# Mutating a nanobody against a bacterial plasmid stabilization protein

An asparagine near the C-terminus of this bacterial plasmid stabilization protein stood out in the binding site, a polar amide on a helix among leucine and isoleucine side chains. The site also took in the tail beyond that helix and a nearby stretch of β-sheet. None of the nanobodies described here was made or assayed, so all structures and binding effects are predictions.

Target sequence: MILKNVGSVPQTPIYLPEARNAVKKLPPAIKPSVKHGIERFINHPFDGKELVDELSSFRSIAIGKYRIIYMIIEKQRLIEIYFIGHRRDVYMSFKELLEKINKSPF

Starting nanobody: EVQLVESGGGLVQAGGSLRLSCAASGSITSFLLTRWYRQAPGKQRELVASISSGGRTEYVDSVKGRFTISRDNAENTLYLQMNSLKPEDTAVYYCWDQYARLAGGEYWGQGTQVTVSS

This is the structural model for those sequences.
Amino acid sequence: MILKNVGSVPQTPIYLPEARNAVKKLPPAIKPSVKHGIERFINHPFDGKELVDELSSFRSIAIGKYRIIYMIIEKQRLIEIYFIGHRRDVYMSFKELLEKINKSPF
Amino acid sequence: EVQLVESGGGLVQAGGSLRLSCAASGSITSFLLTRWYRQAPGKQRELVASISSGGRTEYVDSVKGRFTISRDNAENTLYLQMNSLKPEDTAVYYCWDQYARLAGGEYWGQGTQVTVSS
């Protein structure tokens, strides 16, 4: 039996609204591979790259040309997916989302 | 669902101190960027203090040196320590967290009234 330290029971991650919308907008040709990649990563959530600077609370994983920005909530054994996008602009777009929220909190 | 609840307000004489608390409920497990705002009667809600997920703090000039924002991640609670209070600090104080907006809500609590008398 292979020992595992994390995620003894797989669970569906929580998609925050921007990530949920991004999944709906994925090109049909790549949507299955992105969904499959997400299903695999939830069993190994610490494999993602820790982000830096204003994104330091987040991690990202690569699925082809796409990137998934997420957080691990260890106390509750949850994975929250915040943003999904093409590697070309995903980090800039997520930073812009955070700035928009910060400038217009209402 | 995320709910923020402010407490700790009250009536205090000028020069006094109060400590405000903001408790998070629901699925918030850590704060991201969190802030205190205040709104005096007839005025717009204004930023008072903020603390980032990494602990970096910022303050509006009028409270700098008198107010201290802090966070207890174990208790999921944000604090605002207010010292050397002035009548112009009288307002309803609100907490805010970036997570609530990312989670699809704009969850302002009812706020907590701070009244500073001469």

Numbering runs sequentially along each chain and follows no antibody scheme. The asparagine, target N102, was hydrogen-bonded by binder R35 and Q98. Binder L102 lay against target Y82, L97, L98 and I101, while binder Y37, R45, W96, R101 and W108 surrounded the target's tail at P105 and F106. Binder T29, L32 and Y99 met the sheet. Each mutant was compared with the parent sequence, meaning the best design up to that point.

## T34S

Binder T34, in CDR1, had no persistent contact with the target. Trimming it to serine was predicted to be beneficial, and the mutant became the parent sequence. S34 made no lasting contact either, and two hydrogen bonds to the target backbone disappeared, from binder W96 to P105 and from binder R101 to S104. The contacts did not explain the gain.

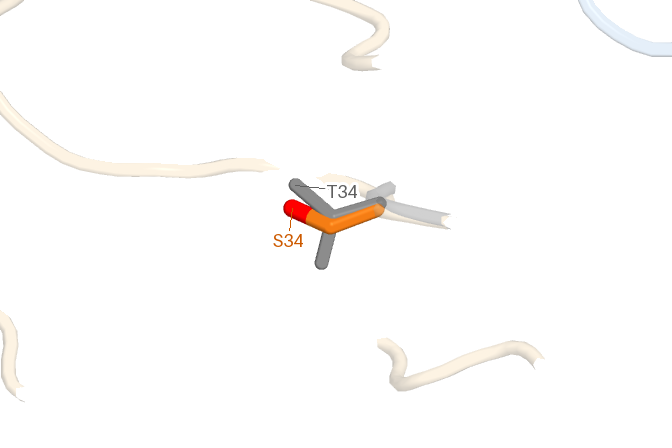
T34S, with no target residue near enough to draw; close-ups show old side chains in gray, new ones in orange and target residues in blue. In every panel, a dashed line is a polar contact in that particular model; a bond that most other predictions lack is treated as absent in the text.

## T29F+A103F

T29 in CDR1 grazed target I73, Q76 and E80, and A103 in CDR3 just reached target L16 and P17. The double mutant was predicted to bind more weakly and was dropped. F103 did settle against target L16 and P17, but F29 found no stable partner. Binder W96 also lost target N102, and binder L102 lost target L98, so the added bulk may have disturbed the fit along the helix.

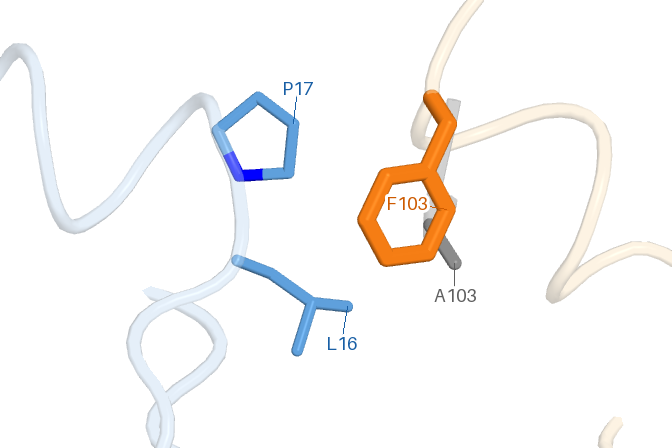
A103F beside target L16 and P17.

## R101Y+G104E

Within CDR3, R101 rested on target I101 and G104 skimmed target P17. These mutations were predicted to be strongly deleterious, and no reliable binding pose emerged. Either losing the flexible arginine or putting a charged side chain in place of glycine could have upset the loop.

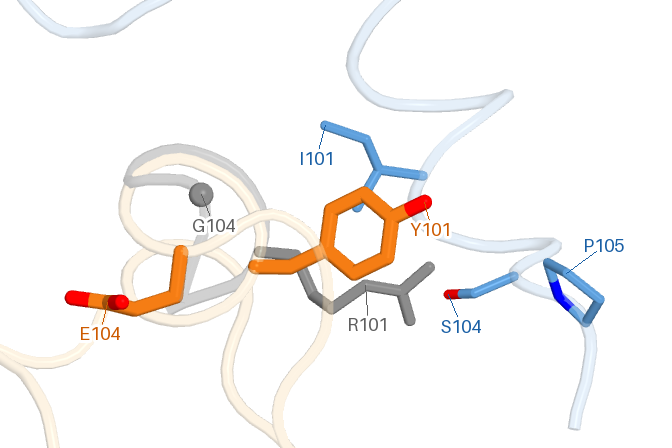
R101Y+G104E with target I101, S104 and P105.

## L33E+W96Q

L33 in CDR1 lightly touched target N102, while W96 in CDR3 covered target I101 and N102. Weaker binding was predicted, and the parent sequence stayed. E33 formed a hydrogen bond to target N102, and binder Y37 gained one to that residue's backbone, but Q96 hardly reached target I101. The new polar contacts probably did not repay the loss of the broad indole surface.

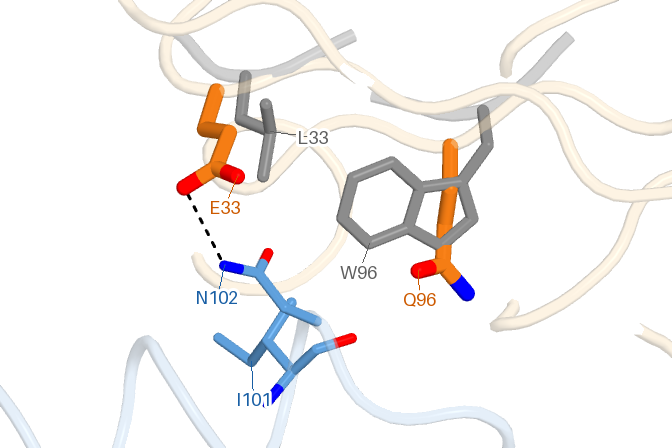
L33E+W96Q near target I101 and N102.

## Q98T

Q98 in CDR3 was hydrogen-bonded to target N102. Threonine here was predicted to be neutral and was not adopted. T98 also bonded to the asparagine, suggesting that a short hydroxyl side chain could do the job of the longer amide.

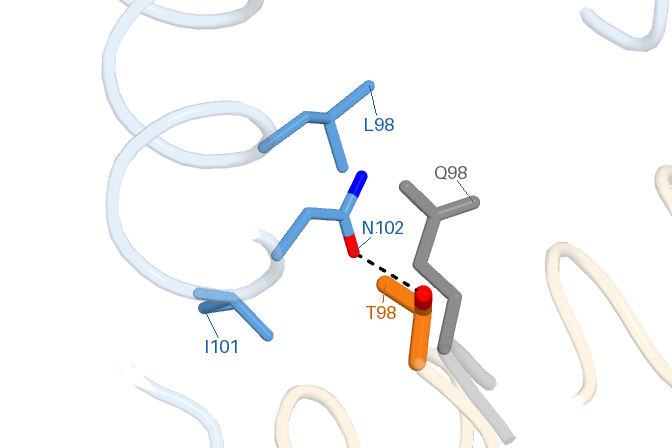
Q98T with target L98, I101 and N102.

## Q98P

The same glutamine, with its hydrogen bond to target N102, was next changed to proline. This mutant was predicted to bind much more weakly and could not be placed on the target with confidence. Proline has no polar side-chain group, lacks a backbone NH and restricts the chain, any of which might explain why it differed from threonine.

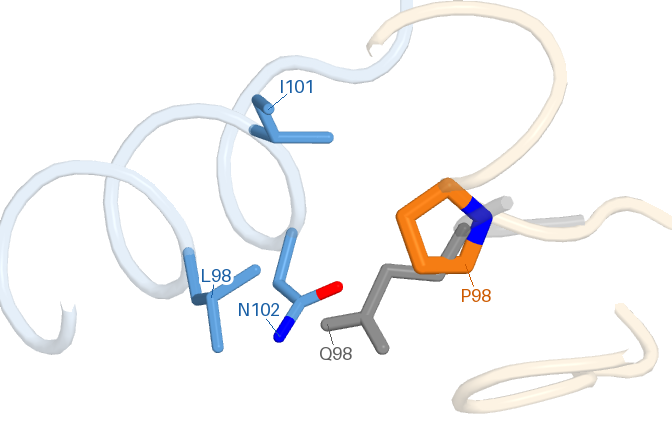
Q98P with target L98, I101 and N102.

## R35F

R35 in CDR1 lay against target N102 and hydrogen-bonded to its backbone. The prediction for phenylalanine was neutral, so arginine remained. F35 kept the packing without the hydrogen bond, and binder W96 lost its contact with target N102. Covering the asparagine seemed to matter more here than bonding to it.

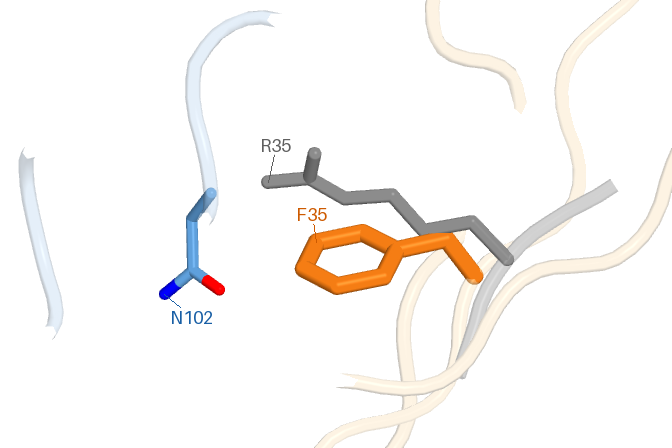
R35F next to target N102.

## R35P+G104A

This mutant replaced both R35, on target N102, and G104, at the edge of target P17. The predicted effect was severely deleterious, leaving no trustworthy pose. Proline may have distorted the strand that carries binder position 35, or CDR3 may have needed its glycine.

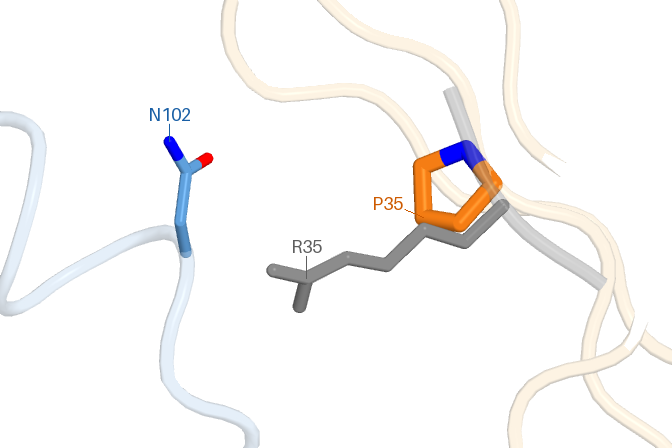
R35P next to target N102.

## L33M

Binder L33, in marginal contact with target N102, became methionine. Predicted binding was essentially unchanged, and leucine was retained. The flexible M33 packed more fully on the asparagine, but nonpolar contact with a polar residue apparently added little.

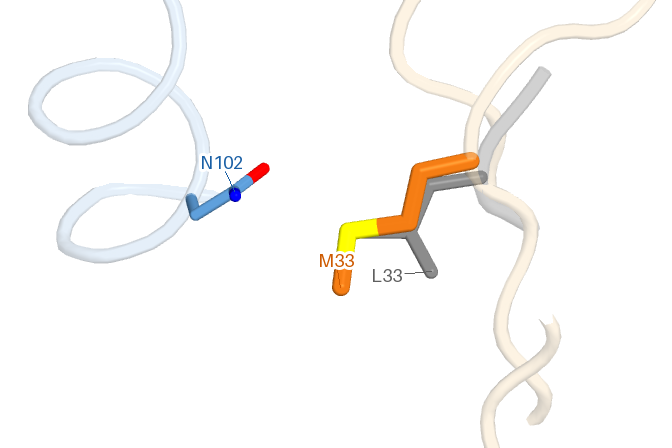
L33M beside target N102.

## L32Y

L32 in CDR1 sat on target M71, in the sheet. With tyrosine there, the nanobody was predicted to bind far more weakly. No dependable pose remained to inspect, but a plausible reading is that the space by the methionine suited leucine and could not take a long, rigid ring with a polar tip.

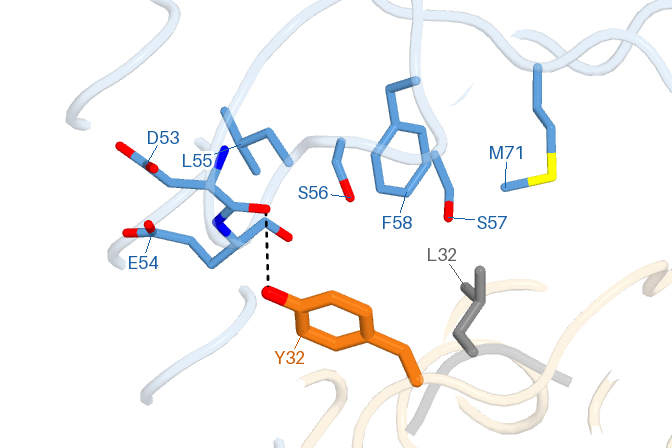
L32Y with target M71 and the stretch from D53 to F58.

## S30I+S53F

S30 in CDR1 had no regular partner, and S53 in CDR2 was hydrogen-bonded to target S57. Together the mutations were predicted to be beneficial, and both entered the parent sequence. I30 now lay on target I73, F53 covered target S57 and M71, and binder T29 gained packing against target E80. Burying hydrophobic sheet residues likely outweighed the lost serine hydrogen bond, though neither mutation could be credited alone.

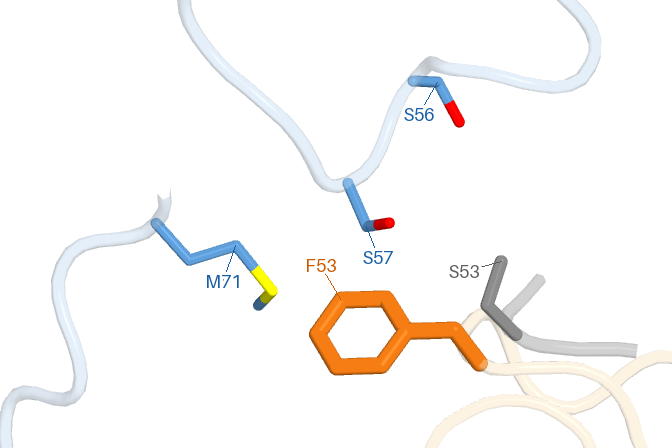
S53F with target S56, S57 and M71.

## T29V

In the new parent sequence, T29 packed against and hydrogen-bonded to target E80, while its backbone bonded to target Q76. Valine was predicted to be neutral and was not kept. Similar in shape but lacking the hydroxyl, V29 leaned on target I73 instead, perhaps an even trade of polar for nonpolar contact.

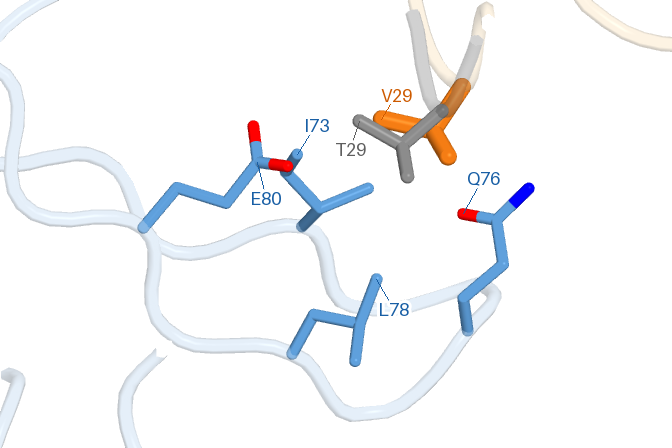
T29V among target I73, Q76, L78 and E80.

## I30S+L102F

I30 rested on target I73, and L102 in CDR3 nestled among target Y82, L97, L98 and I101. Much weaker binding was predicted for this pair, with no convincing complex. Earlier parent sequences had tolerated serine at position 30, so suspicion fell mainly on the phenylalanine, which may have been too large for the leucine's niche. It was not examined alone, however.

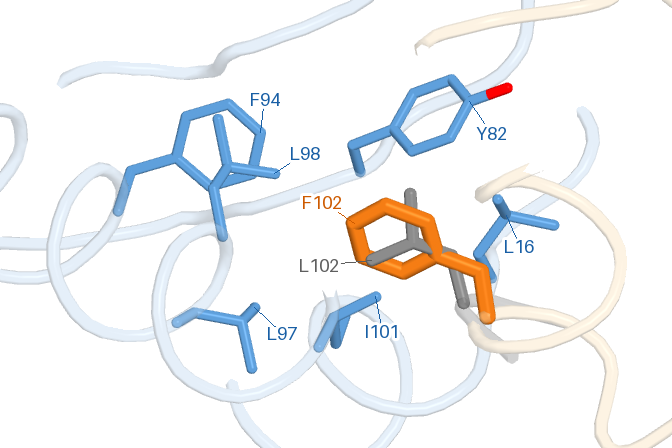
L102F among target L16, Y82, F94, L97, L98 and I101.

## Q98T+A100L

Binder Q98 bonded to target N102, whereas A100, also in CDR3, made no consistent contact. The combination was predicted to be neutral and left the parent sequence unchanged. T98 preserved the hydrogen bond, and L100 did not engage the target. Binder I30, L32 and L33 gained contacts with target M71, F58 and N102, respectively, but these seemed to be worth little overall.

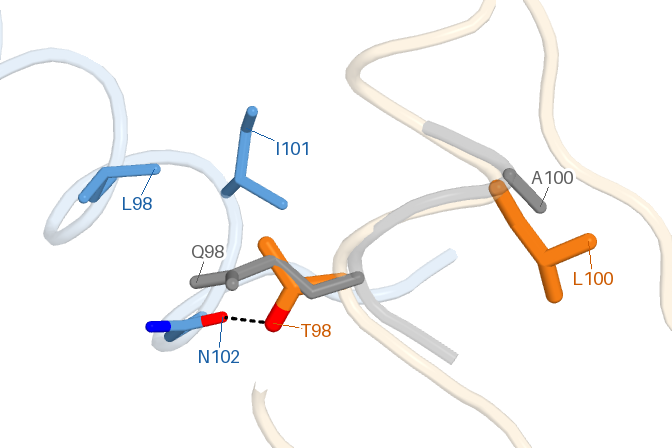
Q98T+A100L with target L98, I101 and N102.

## R35Y+F53Y

Tyrosine replaced both R35, which held target N102, and F53, which covered target S57 and M71. The mutant was predicted to bind far more weakly, and its placement was uncertain. Phenylalanine had been tolerated at each position, so an extra hydroxyl may have been hard to accommodate at one or both.

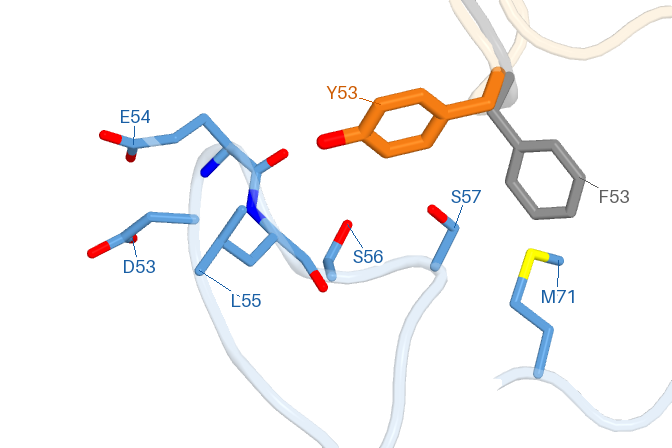
F53Y, overlaid on the parent sequence's pose, with target D53 to S57 and M71.

## R101L+G104I

In CDR3, R101 lay along target I101 and G104 brushed target P17. Aliphatic residues at these positions were predicted to be strongly deleterious, and no credible pose resulted. Every mutant that replaced G104 had fared this way, hinting that the loop needed glycine's small size or backbone freedom. Each also carried a mutation at R101 or R35, so the case remained circumstantial.

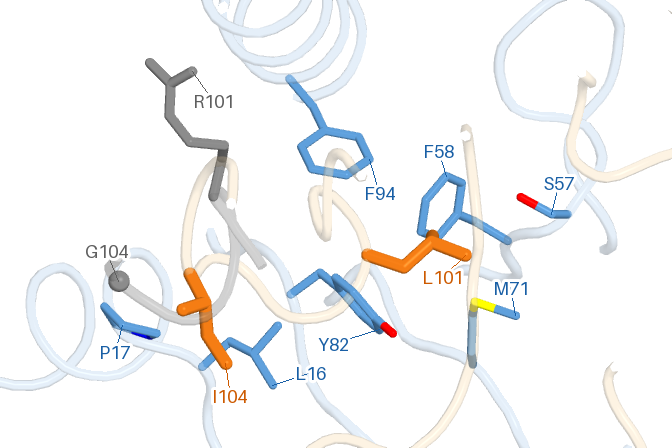
R101L+G104I, overlaid on the parent sequence's pose, with target residues including L16, P17, Y82 and F94.

## I28F+Q98T

I28 in CDR1 had no sustained contact with the target, and Q98 still bonded to target N102. This mutant was predicted to bind more tightly and became the parent sequence. F28 only grazed target Q76, while T98 both bonded to and packed against target N102. Binder T29, I30 and L32 gained packing on target Q76, M71 and F58, respectively. Since Q98T had been neutral in other settings, F28 may have helped seat CDR1 on the sheet, although a joint effect was also possible.

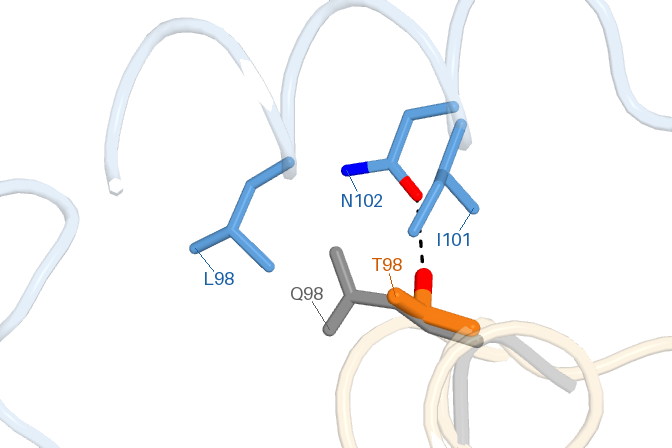
Q98T, from I28F+Q98T, with target L98, I101 and N102.

## I28F+S30I+T34S+S53F+Q98T

The best design overall carried these five mutations. It was predicted to bind much more tightly than the starting nanobody, and its interface was modelled with confidence.

Final sequence: EVQLVESGGGLVQAGGSLRLSCAASGSFTIFLLSRWYRQAPGKQRELVASISFGGRTEYVDSVKGRFTISRDNAENTLYLQMNSLKPEDTAVYYCWDTYARLAGGEYWGQGTQVTVSS

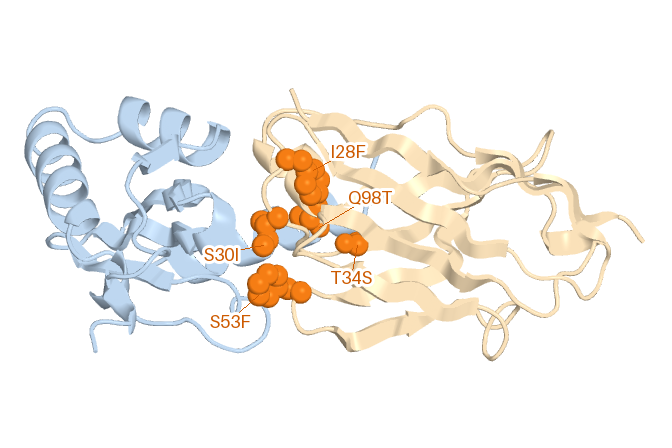
The whole final complex, with the target in pale blue, the binder in pale orange and side chains that differ from the start as orange spheres.

## What this target wants from a binder

On the target's helix, the predictions favored leucine at binder position 102 for the hydrophobic niche and tryptophan at 96 across target I101 and N102. That asparagine was best served by a hydrogen-bonding side chain at binder 98, either threonine or glutamine, with cover from arginine or phenylalanine at 35 and leucine or methionine at 33.

On and around the sheet, they favored hydrophobic coverage of target F58, M71 and I73 by binder I30, L32 and F53, with threonine or valine at 29. Binder S34 and F28 belonged to the favored design despite making little or no direct contact. Binder Y99 held target E80 and Y82, and framework Y37, R45 and W108 held the target's tail, though none of these was varied.

The predictions argued against tyrosine at binder 32 and proline at 98. On the less direct evidence of double mutants, they also disfavored phenylalanine at 102, proline at 35, paired tyrosines at 35 and 53, paired phenylalanines at 29 and 103, and replacing binder W96, R101 or G104.